The residue that gives this site its character is a glutamine on the surface of a PIN domain nuclease. In the starting design, four different binder residues reach it. The nuclease, from the Bacteroidota/Chlorobiota group, belongs to a toxin-antitoxin system, and the sequence here may be just one domain of it.

Target sequence: MPFLLDTHTFIWFINGDPNLPKGVIKEIQSLKNQCFISIASIWEIAIKSKLGKLSFSGGFDKLEEFLTENQIEILPITFNHIQTLNELDFQHRDPFDRILIAQGISEKITILTMDQNFKLYNVTVLW

The glutamine is Gln29. Around it, the target offers greasy patches (Phe13, Ile14, Ile25, Phe66), positive charges (Lys22, Lys26, Lys62) and polar groups (Asn33, Ser57, Asn70). The binder is a nanobody, a single antibody domain that touches its target mainly through three loops, CDR1, CDR2 and CDR3.

Starting binder sequence: EVQLVESGGGVVQPGGSLRLSCVASRIKFSVAVLAWYRQTPGNQRDWLATINIFNDTSYADSVKGRFTVSRDNAKNTVYLQMNSLRPEDTALYYCRDERLGYWGQGTLVTVSS

Structure prediction before any mutation:
Amino acid sequence: MPFLLDTHTFIWFINGDPNLPKGVIKEIQSLKNQCFISIASIWEIAIKSKLGKLSFSGGFDKLEEFLTENQIEILPITFNHIQTLNELDFQHRDPFDRILIAQGISEKITILTMDQNFKLYNVTVLW
Amino acid sequence: EVQLVESGGGVVQPGGSLRLSCVASRIKFSVAVLAWYRQTPGNQRDWLATINIFNDTSYADSVKGRFTVSRDNAKNTVYLQMNSLRPEDTALYYCRDERLGYWGQGTLVTVSS
Repeated sequence: MPFLLDTHTFIWFINGDPNLPKGVIKEIQSLKNQCFISIASIWEIAIKSKLGKLSFSGGFDKLEEFLTENQIEILPITFNHIQTLNELDFQHRDPFDRILIAQGISEKITILTMDQNFKLYNVTVLW
Repeated sequence: EVQLVESGGGVVQPGGSLRLSCVASRIKFSVAVLAWYRQTPGNQRDWLATINIFNDTSYADSVKGRFTVSRDNAKNTVYLQMNSLRPEDTALYYCRDERLGYWGQGTLVTVSS
């Protein structure tokens, strides 16, 4: 089953944060599931890391190697994703969350997120 | 279900060395956090060492400097290199998927003259 990890879910997973529920960890670690991270999440991580607002083990330079070795695919942003984003109501304003929601709708992919704002949209979430 | 199988246990003299192996299956091994524990009869399982997904390691004070944990993701295997073994290291040794709490069956290490 394909899953799109939101930025916080991904960071919590690689840092071993206890806030990540065992049920979510099990889905990410399962051979039955394919995990994706948005290029938008990588962009968000780069910004927050440079601003000193985010740290994680291994540092940003190790991130691409980690994704490749662990078969976590980067989901690029397409024009269709932007078309979906342009149609979203402004129920909240975080631009990184909004593009993830648009990708989840457009690709029909379940998003692994604790953020209740995702439930305001026509996207499937799991937590 | 996740399956963990330890091996490499045996009998060794004080001061000797052993290398334990734990092979994992039915899991994305590279994203798992692995740990080694040991248990003597009548006691709780004691944590020894942990290795995370970036190969950062941590050790209990009782084994620091003598034991080394490592992993080979290509072989789905975590190792425990045990040096300068003492009689008090005699125990059943377990590997564990630390995040999900799955245990192996254990491998016996006996340190005796």

Residues are numbered straight along each chain, not by an antibody scheme. Everything below, structures and outcomes alike, is computed; no assay stands behind it. Each mutant is made from the best design so far, called the template, and a change is carried forward only if its mutant ranks above that template. Before reading each outcome, try guessing it from the change alone.

The first change is K28H, in CDR1. Following K28H, this binder will, by prediction, bind the target as tightly as the template. In the template, the side chain of binder Lys28 hydrogen-bonds to the backbone of the target's Ile28 and Asn33, while its own backbone pairs with that of Gln29. His28 keeps the backbone pairing and still reaches target backbone, now at Ser30 and Asn33. Histidine is also polar and able to hydrogen-bond, which probably explains the tie. Binder Asp56 loses its hydrogen bond to the target's Ser57 here, with no visible penalty. The template stays as it is.

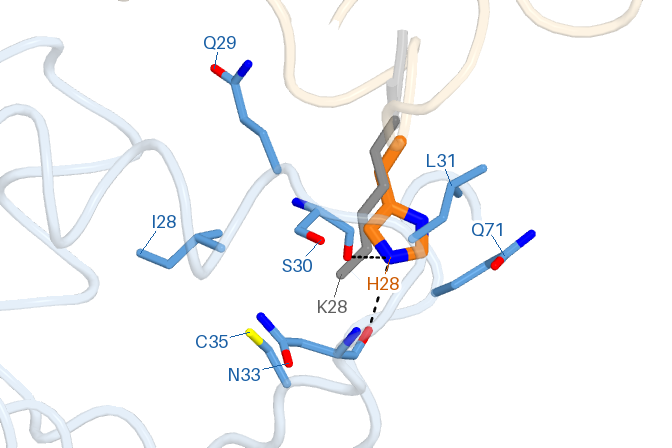
K28H in close-up, with the old side chain gray, the new one orange and the target's residues, including Gln29, Leu31 and Asn33, blue. In every panel, a dashed line is a polar contact in that particular model; the text goes by what most predictions agree on, which may be fewer bonds.

Next comes D56Y, in CDR2. What D56Y does, basically, is reduce predicted binding. Binder Asp56 is a small acid that hydrogen-bonds to the target's Ser57. For Tyr56, the model offers no placement it trusts. A likely reason is that a bulky aromatic ring, without the acid's charge, is a poor substitute in this spot. The template is unchanged.

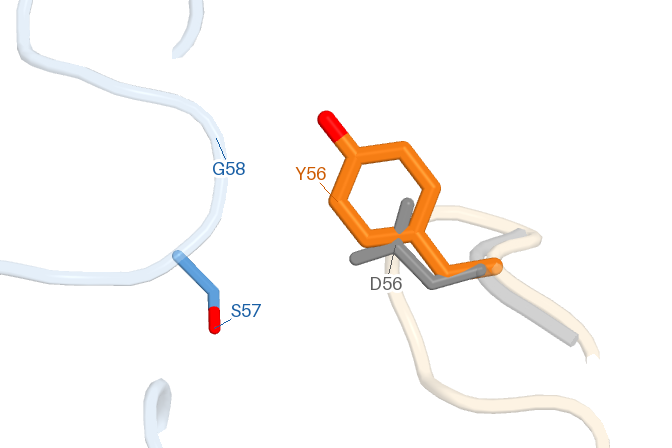
D56Y in close-up, beside the target's Ser57 and Gly58.

Back in CDR1, the change is I27A. The I27A mutant should, by prediction, bind the target less avidly than the template. Binder Ile27 rests its greasy side chain against the target's Gln29. Alanine is much smaller, and the modelled position of Ala27 is too uncertain to read contacts from. The loss of hydrophobic bulk is the probable cause. Ile27 stays.

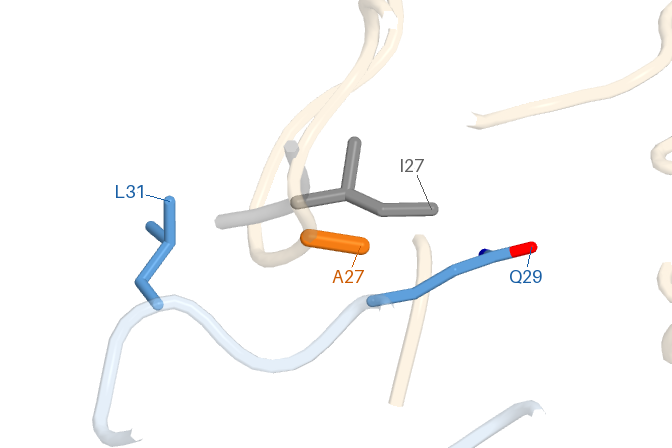
I27A in close-up, near the target's Gln29 and Leu31.

One residue earlier in CDR1 is R26S. Notes on R26S. Predicted outcome: no change in affinity. Binder Arg26 only grazes the target's Leu31, and so does Ser26. A long, charged side chain gives way to a short, neutral one, and the interface hardly registers it, presumably because little depends on this position. The template keeps Arg26.

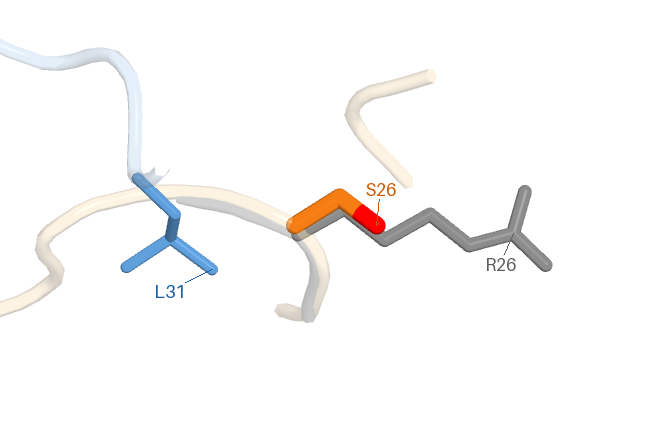
R26S in close-up, with the target's Leu31.

Position 27 returns with I27P. So here's the deal with the I27P variant: it is predicted to bind the target worse. The same packing of binder Ile27 on the target's Gln29 is at stake, and Pro27 gets no dependable pose. Proline is smaller than isoleucine and also stiffens the backbone, so either property could be to blame. The template still carries Ile27.

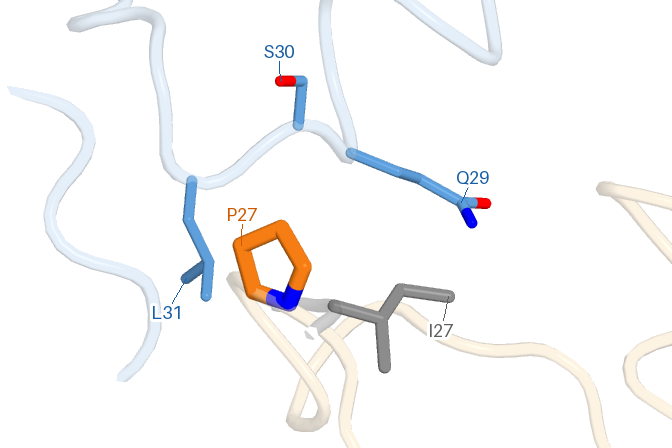
I27P laid onto the earlier design's pose, near the target's Gln29, Ser30 and Leu31.

In CDR3, the change is D97Q. Following D97Q, this binder will, by prediction, bind the target less tightly. Binder Asp97 hydrogen-bonds to the target's Gln29. Glutamine can hydrogen-bond too, but it has no charge, and the model cannot settle where Gln97 goes. Losing the negative charge is a reasonable suspect. Asp97 remains in the template.

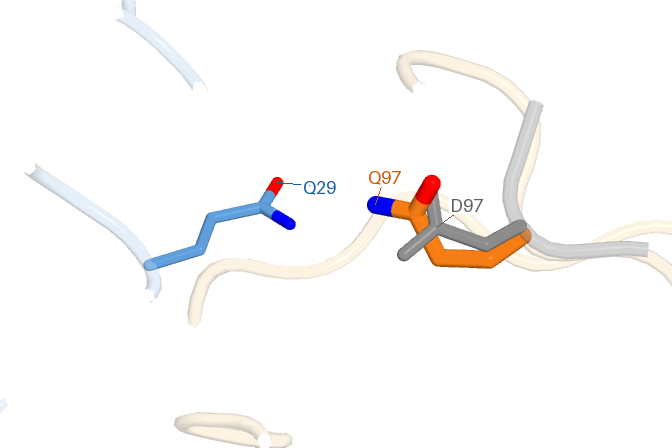
D97Q in close-up, facing the target's Gln29.

K28T revisits the CDR1 lysine. What K28T does, basically, is reduce predicted binding. Binder Lys28 brings a long side chain that hydrogen-bonds to the backbone of the target's Ile28 and Asn33 and lies against Gln29, Ser30 and Leu31. Threonine is polar but short, so it probably cannot cover the same ground, and its modelled contacts are not reliable enough to describe. The template holds on to Lys28.

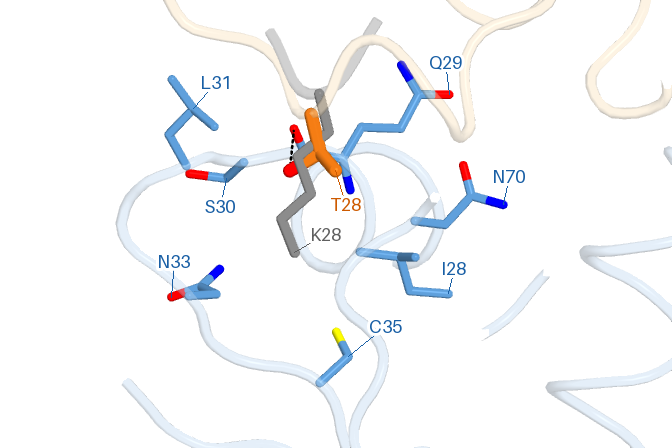
K28T in close-up, among the target's Ile28, Gln29, Leu31 and Asn33.

Still in CDR1, S30D comes next. The S30D mutant should, by prediction, bind the target less avidly than the template. Binder Ser30 is small and neutral, and it hydrogen-bonds to the target's Asn70. Asp30 adds a negative charge, and no trustworthy pose comes with it. The target's own acidic Glu69 is part of this site, so charge repulsion may contribute. Ser30 stays in place.

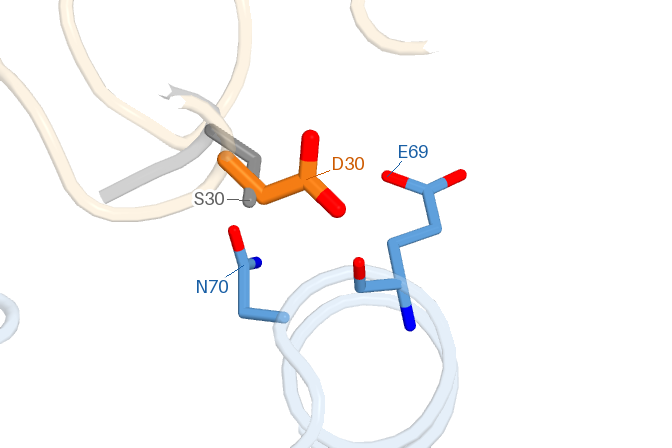
S30D in close-up, by the target's Glu69 and Asn70.

The neighbouring position gives V31T. Notes on V31T. Predicted outcome: loss of affinity. Binder Val31 nestles against four target residues: Phe13, Gln29, Phe66 and Asn70. Threonine is about the same size but more polar, and the model is unsure of its contacts. Since size hardly changes, the inference is that a polar group suits this partly aromatic surroundings poorly. The template keeps Val31.

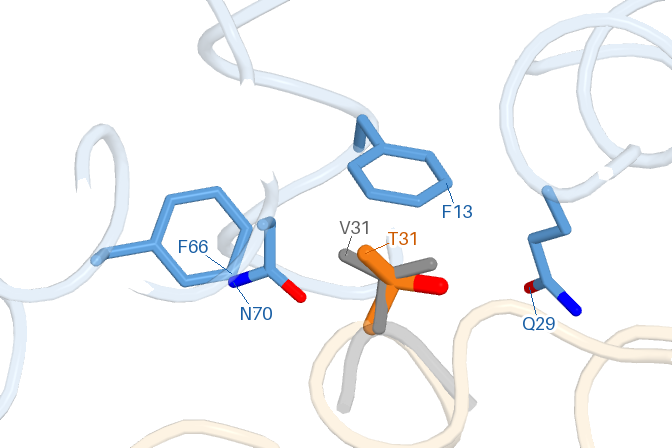
V31T in close-up, with the target's Phe13, Gln29, Phe66 and Asn70.

Over in CDR3, the change is L100R. So here's the deal with the L100R variant: it is predicted to bind the target worse. Binder Leu100 lies against the target's Ile25 and Lys26. Arg100 swaps a greasy side chain for a positive one, in a neighbourhood that already holds the target's Lys22 and Lys26. Like charges repel, which probably hurts, though the mutant's pose is too uncertain to show it. Leu100 remains.

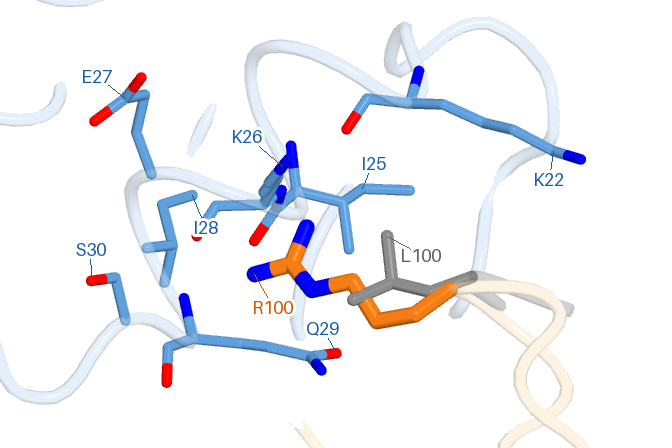
L100R laid onto the earlier design's pose, near the target's Lys22, Ile25 and Lys26.

Position 26 is back with R26F. Following R26F, this binder will, by prediction, bind the target as tightly as the template. An aromatic ring replaces a charged chain, yet Phe26 makes the same glancing contact with the target's Leu31 as binder Arg26 did. The earlier serine at this position behaves alike, which again suggests a spot of little consequence. Arg26 stays.

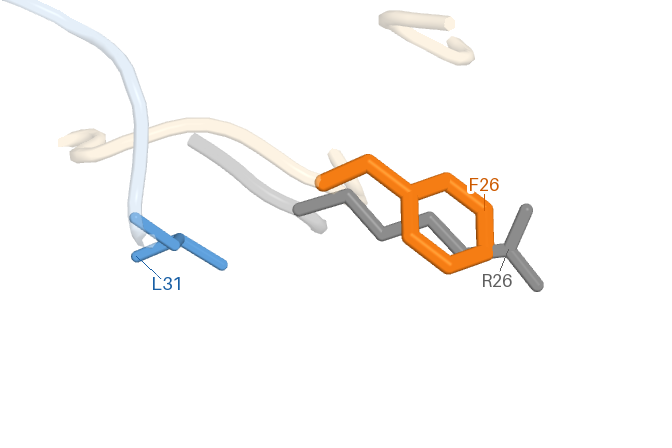
R26F in close-up, with the target's Leu31.

At the far end of CDR1 sits V33I. What V33I does, basically, is boost predicted binding. Binder Val33 has no steady contact with the target, and Ile33 adds only a faint touch on Gly16. Isoleucine is slightly larger and equally greasy, but so light a contact does not really account for the gain. The change is kept, and the template now carries Ile33.

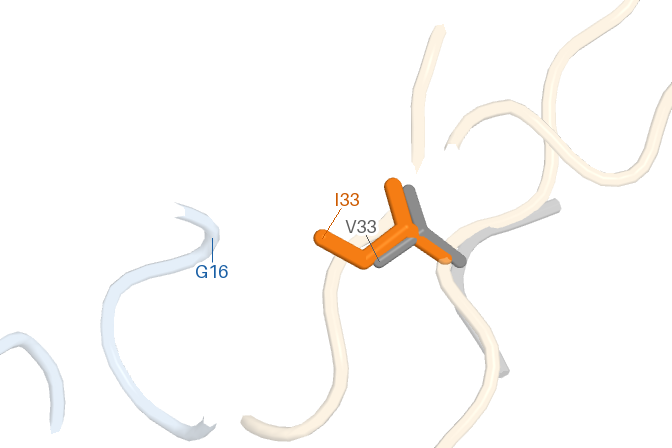
V33I in close-up, near the target's Gly16.

Now D97E, in CDR3. The D97E mutant should, by prediction, bind the target more avidly than the template. Binder Asp97 gives up its hydrogen bond to the target's Gln29, and Glu97 just skims that residue. Meanwhile, binder Arg99 gains both a hydrogen bond to Gln29 and packing against it. Glutamate keeps the negative charge that glutamine lacked, which may be what matters at this position. The template now carries Glu97 along with Ile33.

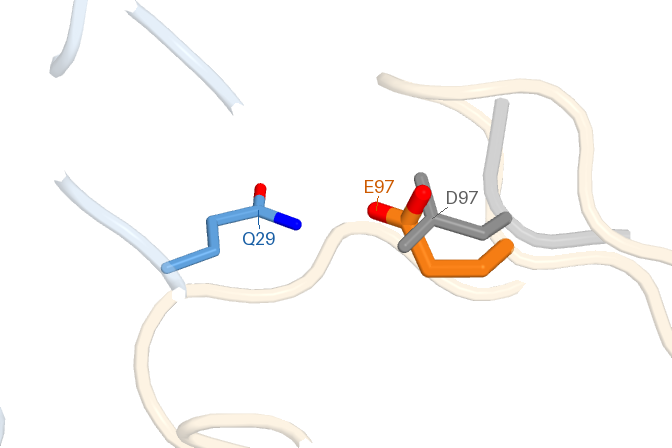
D97E in close-up, facing the target's Gln29.

K28R tests the CDR1 lysine once more. Notes on K28R. Predicted outcome: loss of affinity. On paper, Arg28 looks generous: its side chain hydrogen-bonds to the backbone of the target's Ile28, Ser30, Asn33 and Asn70, and the backbone pairing with Gln29 survives. It gives up the packing on Ser30 and Leu31, and binder Ser30 no longer packs on Asn70. These contacts do not clearly explain the loss; more hydrogen bonds do not guarantee a better ranking. Lys28 stays.

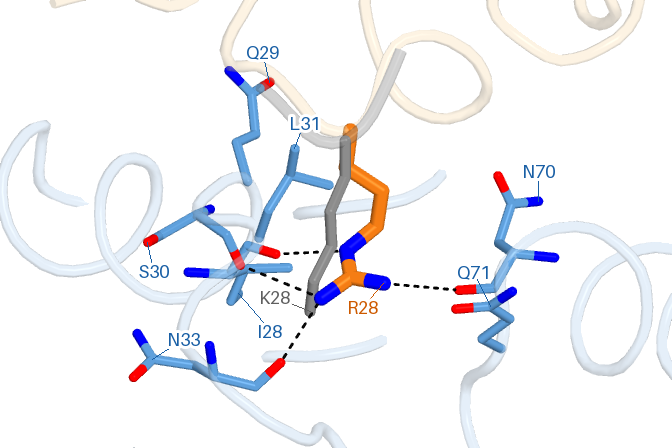
K28R in close-up, among the target's Ile28, Gln29, Ser30, Asn33 and Asn70.

Also in CDR1, the change is A32L. So here's the deal with the A32L variant: it is predicted to bind the target far better. Binder Ala32 has only a slight brush with the target's Gln29, whereas Leu32 packs firmly on it. Binder Arg99 stops packing on Gln29 but keeps its hydrogen bond. The likely reason for the large gain is the extra hydrophobic bulk. The change is kept, so the template now has Leu32, Ile33 and Glu97.

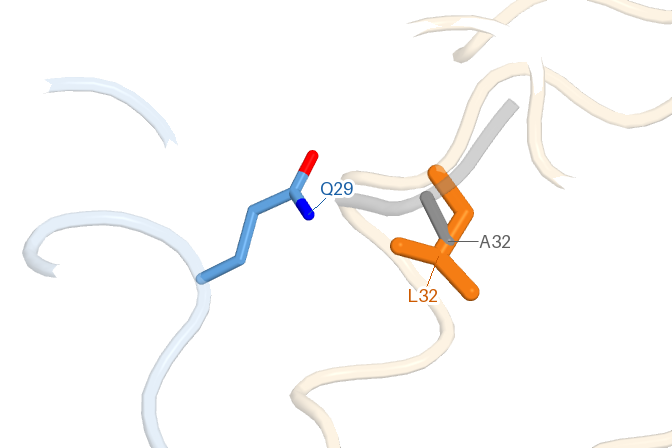
A32L in close-up, against the target's Gln29.

CDR2 returns with D56E. Following D56E, this binder will, by prediction, bind the target as tightly as the template. In the current template, binder Asp56 hydrogen-bonds to the target's Ser57 and forms a salt bridge with Lys62. Glu56 keeps the Ser57 bond and adds one to the backbone of Gly58, but the salt bridge goes. Binder Asn52 also picks up a hydrogen bond to Ser57. Both side chains are acids, and the gains and losses seem to balance. Asp56 stays.

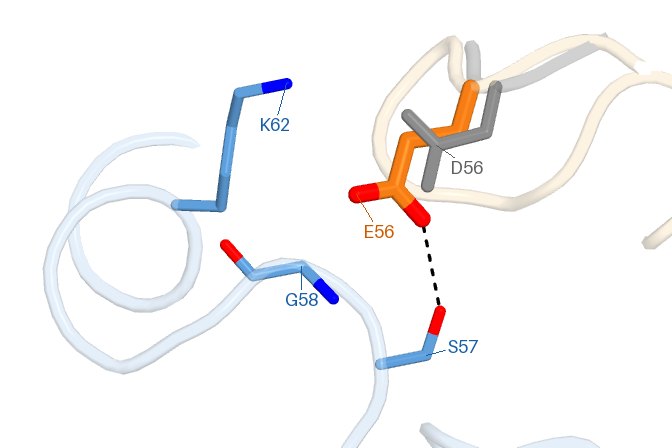
D56E in close-up, with the target's Ser57, Gly58 and Lys62.

Position 26 has another turn with R26N. What R26N does, basically, is leave predicted binding as it was. Asn26, like binder Arg26, meets the target's Leu31 only in passing. Elsewhere, the hydrogen bond to the target's Gln29 moves from binder Arg99 to binder Glu97. One bond replaces another, which fits a tie. The template keeps Arg26.

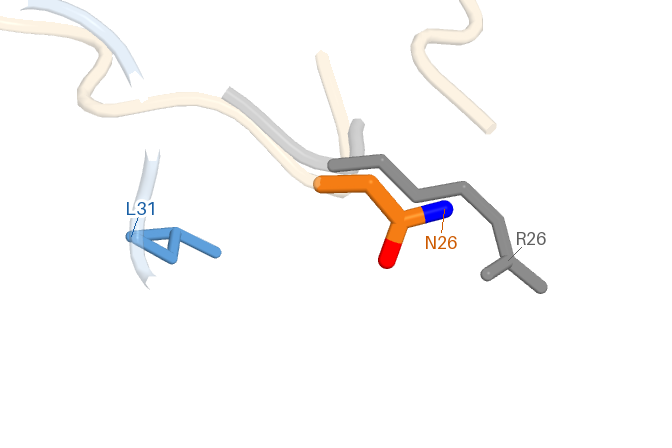
R26N in close-up, with the target's Leu31.

The next change is R99G, in CDR3. The R99G mutant should, by prediction, bind the target far less avidly than the template. The side chain of binder Arg99 hydrogen-bonds to the backbone of the target's Phe13 and to Gln29, and packs on Phe13 and Ile25. Glycine has no side chain to do any of this, and Gly99 makes only fleeting contact with Lys22, Ile25 and Gln29. Binder Glu97 and Leu100 each pick up a contact with Gln29, evidently not enough to compensate. Arg99 stays.

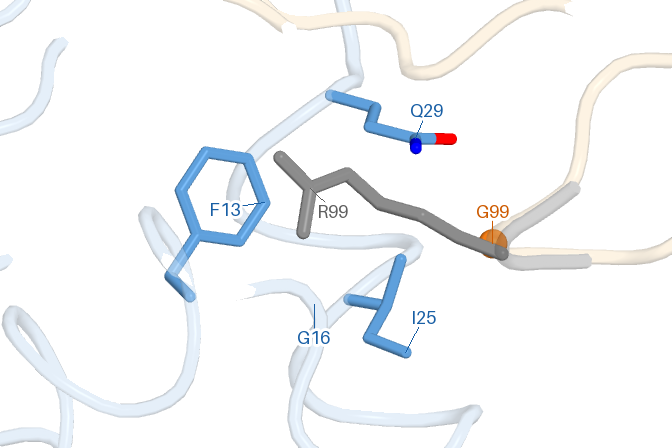
R99G in close-up, near the target's Phe13, Gly16, Ile25 and Gln29.

That is the last mutant. The best design overall is the template as it now stands, the starting binder plus V33I, D97E and A32L. It is predicted to bind far better than the start, and its modelled interface is confident.

Final binder sequence: EVQLVESGGGVVQPGGSLRLSCVASRIKFSVLILAWYRQTPGNQRDWLATINIFNDTSYADSVKGRFTVSRDNAKNTVYLQMNSLRPEDTALYYCREERLGYWGQGTLVTVSS

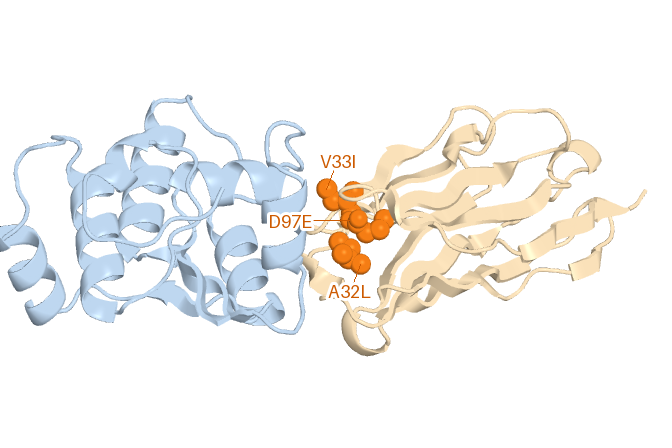
The whole final complex, with the target pale blue, the binder pale orange and the side chains that differ from the start shown as orange spheres.

So what does this target want from a binder? The predictions favor a greasy CDR1 surface around the target's Gln29. Position 27 wants isoleucine rather than alanine or proline, position 31 wants valine rather than threonine, and position 32 rewards leucine over alanine. Isoleucine at 33 also helps, for reasons the contacts leave open.

Position 28 wants a side chain that reaches the target's backbone. Lysine and histidine rank alike, threonine falls short, and arginine ranks lower despite its many hydrogen bonds. Position 30 favors small, neutral serine over aspartate.

In CDR2, position 56 accepts either acid but not tyrosine. In CDR3, position 97 also favors an acid, glutamate most of all, over neutral glutamine. Arginine at 99 looks like an anchor, judging by the large predicted loss with glycine, and position 100 prefers leucine to a positive charge beside the target's lysines. Position 26 tolerates serine, phenylalanine and asparagine equally, so it offers little to gain from the changes seen here.

What to avoid, then, is trimming the greasy contacts, placing a positive charge at 100 or a negative one at 30, and judging a mutant by its number of hydrogen bonds alone.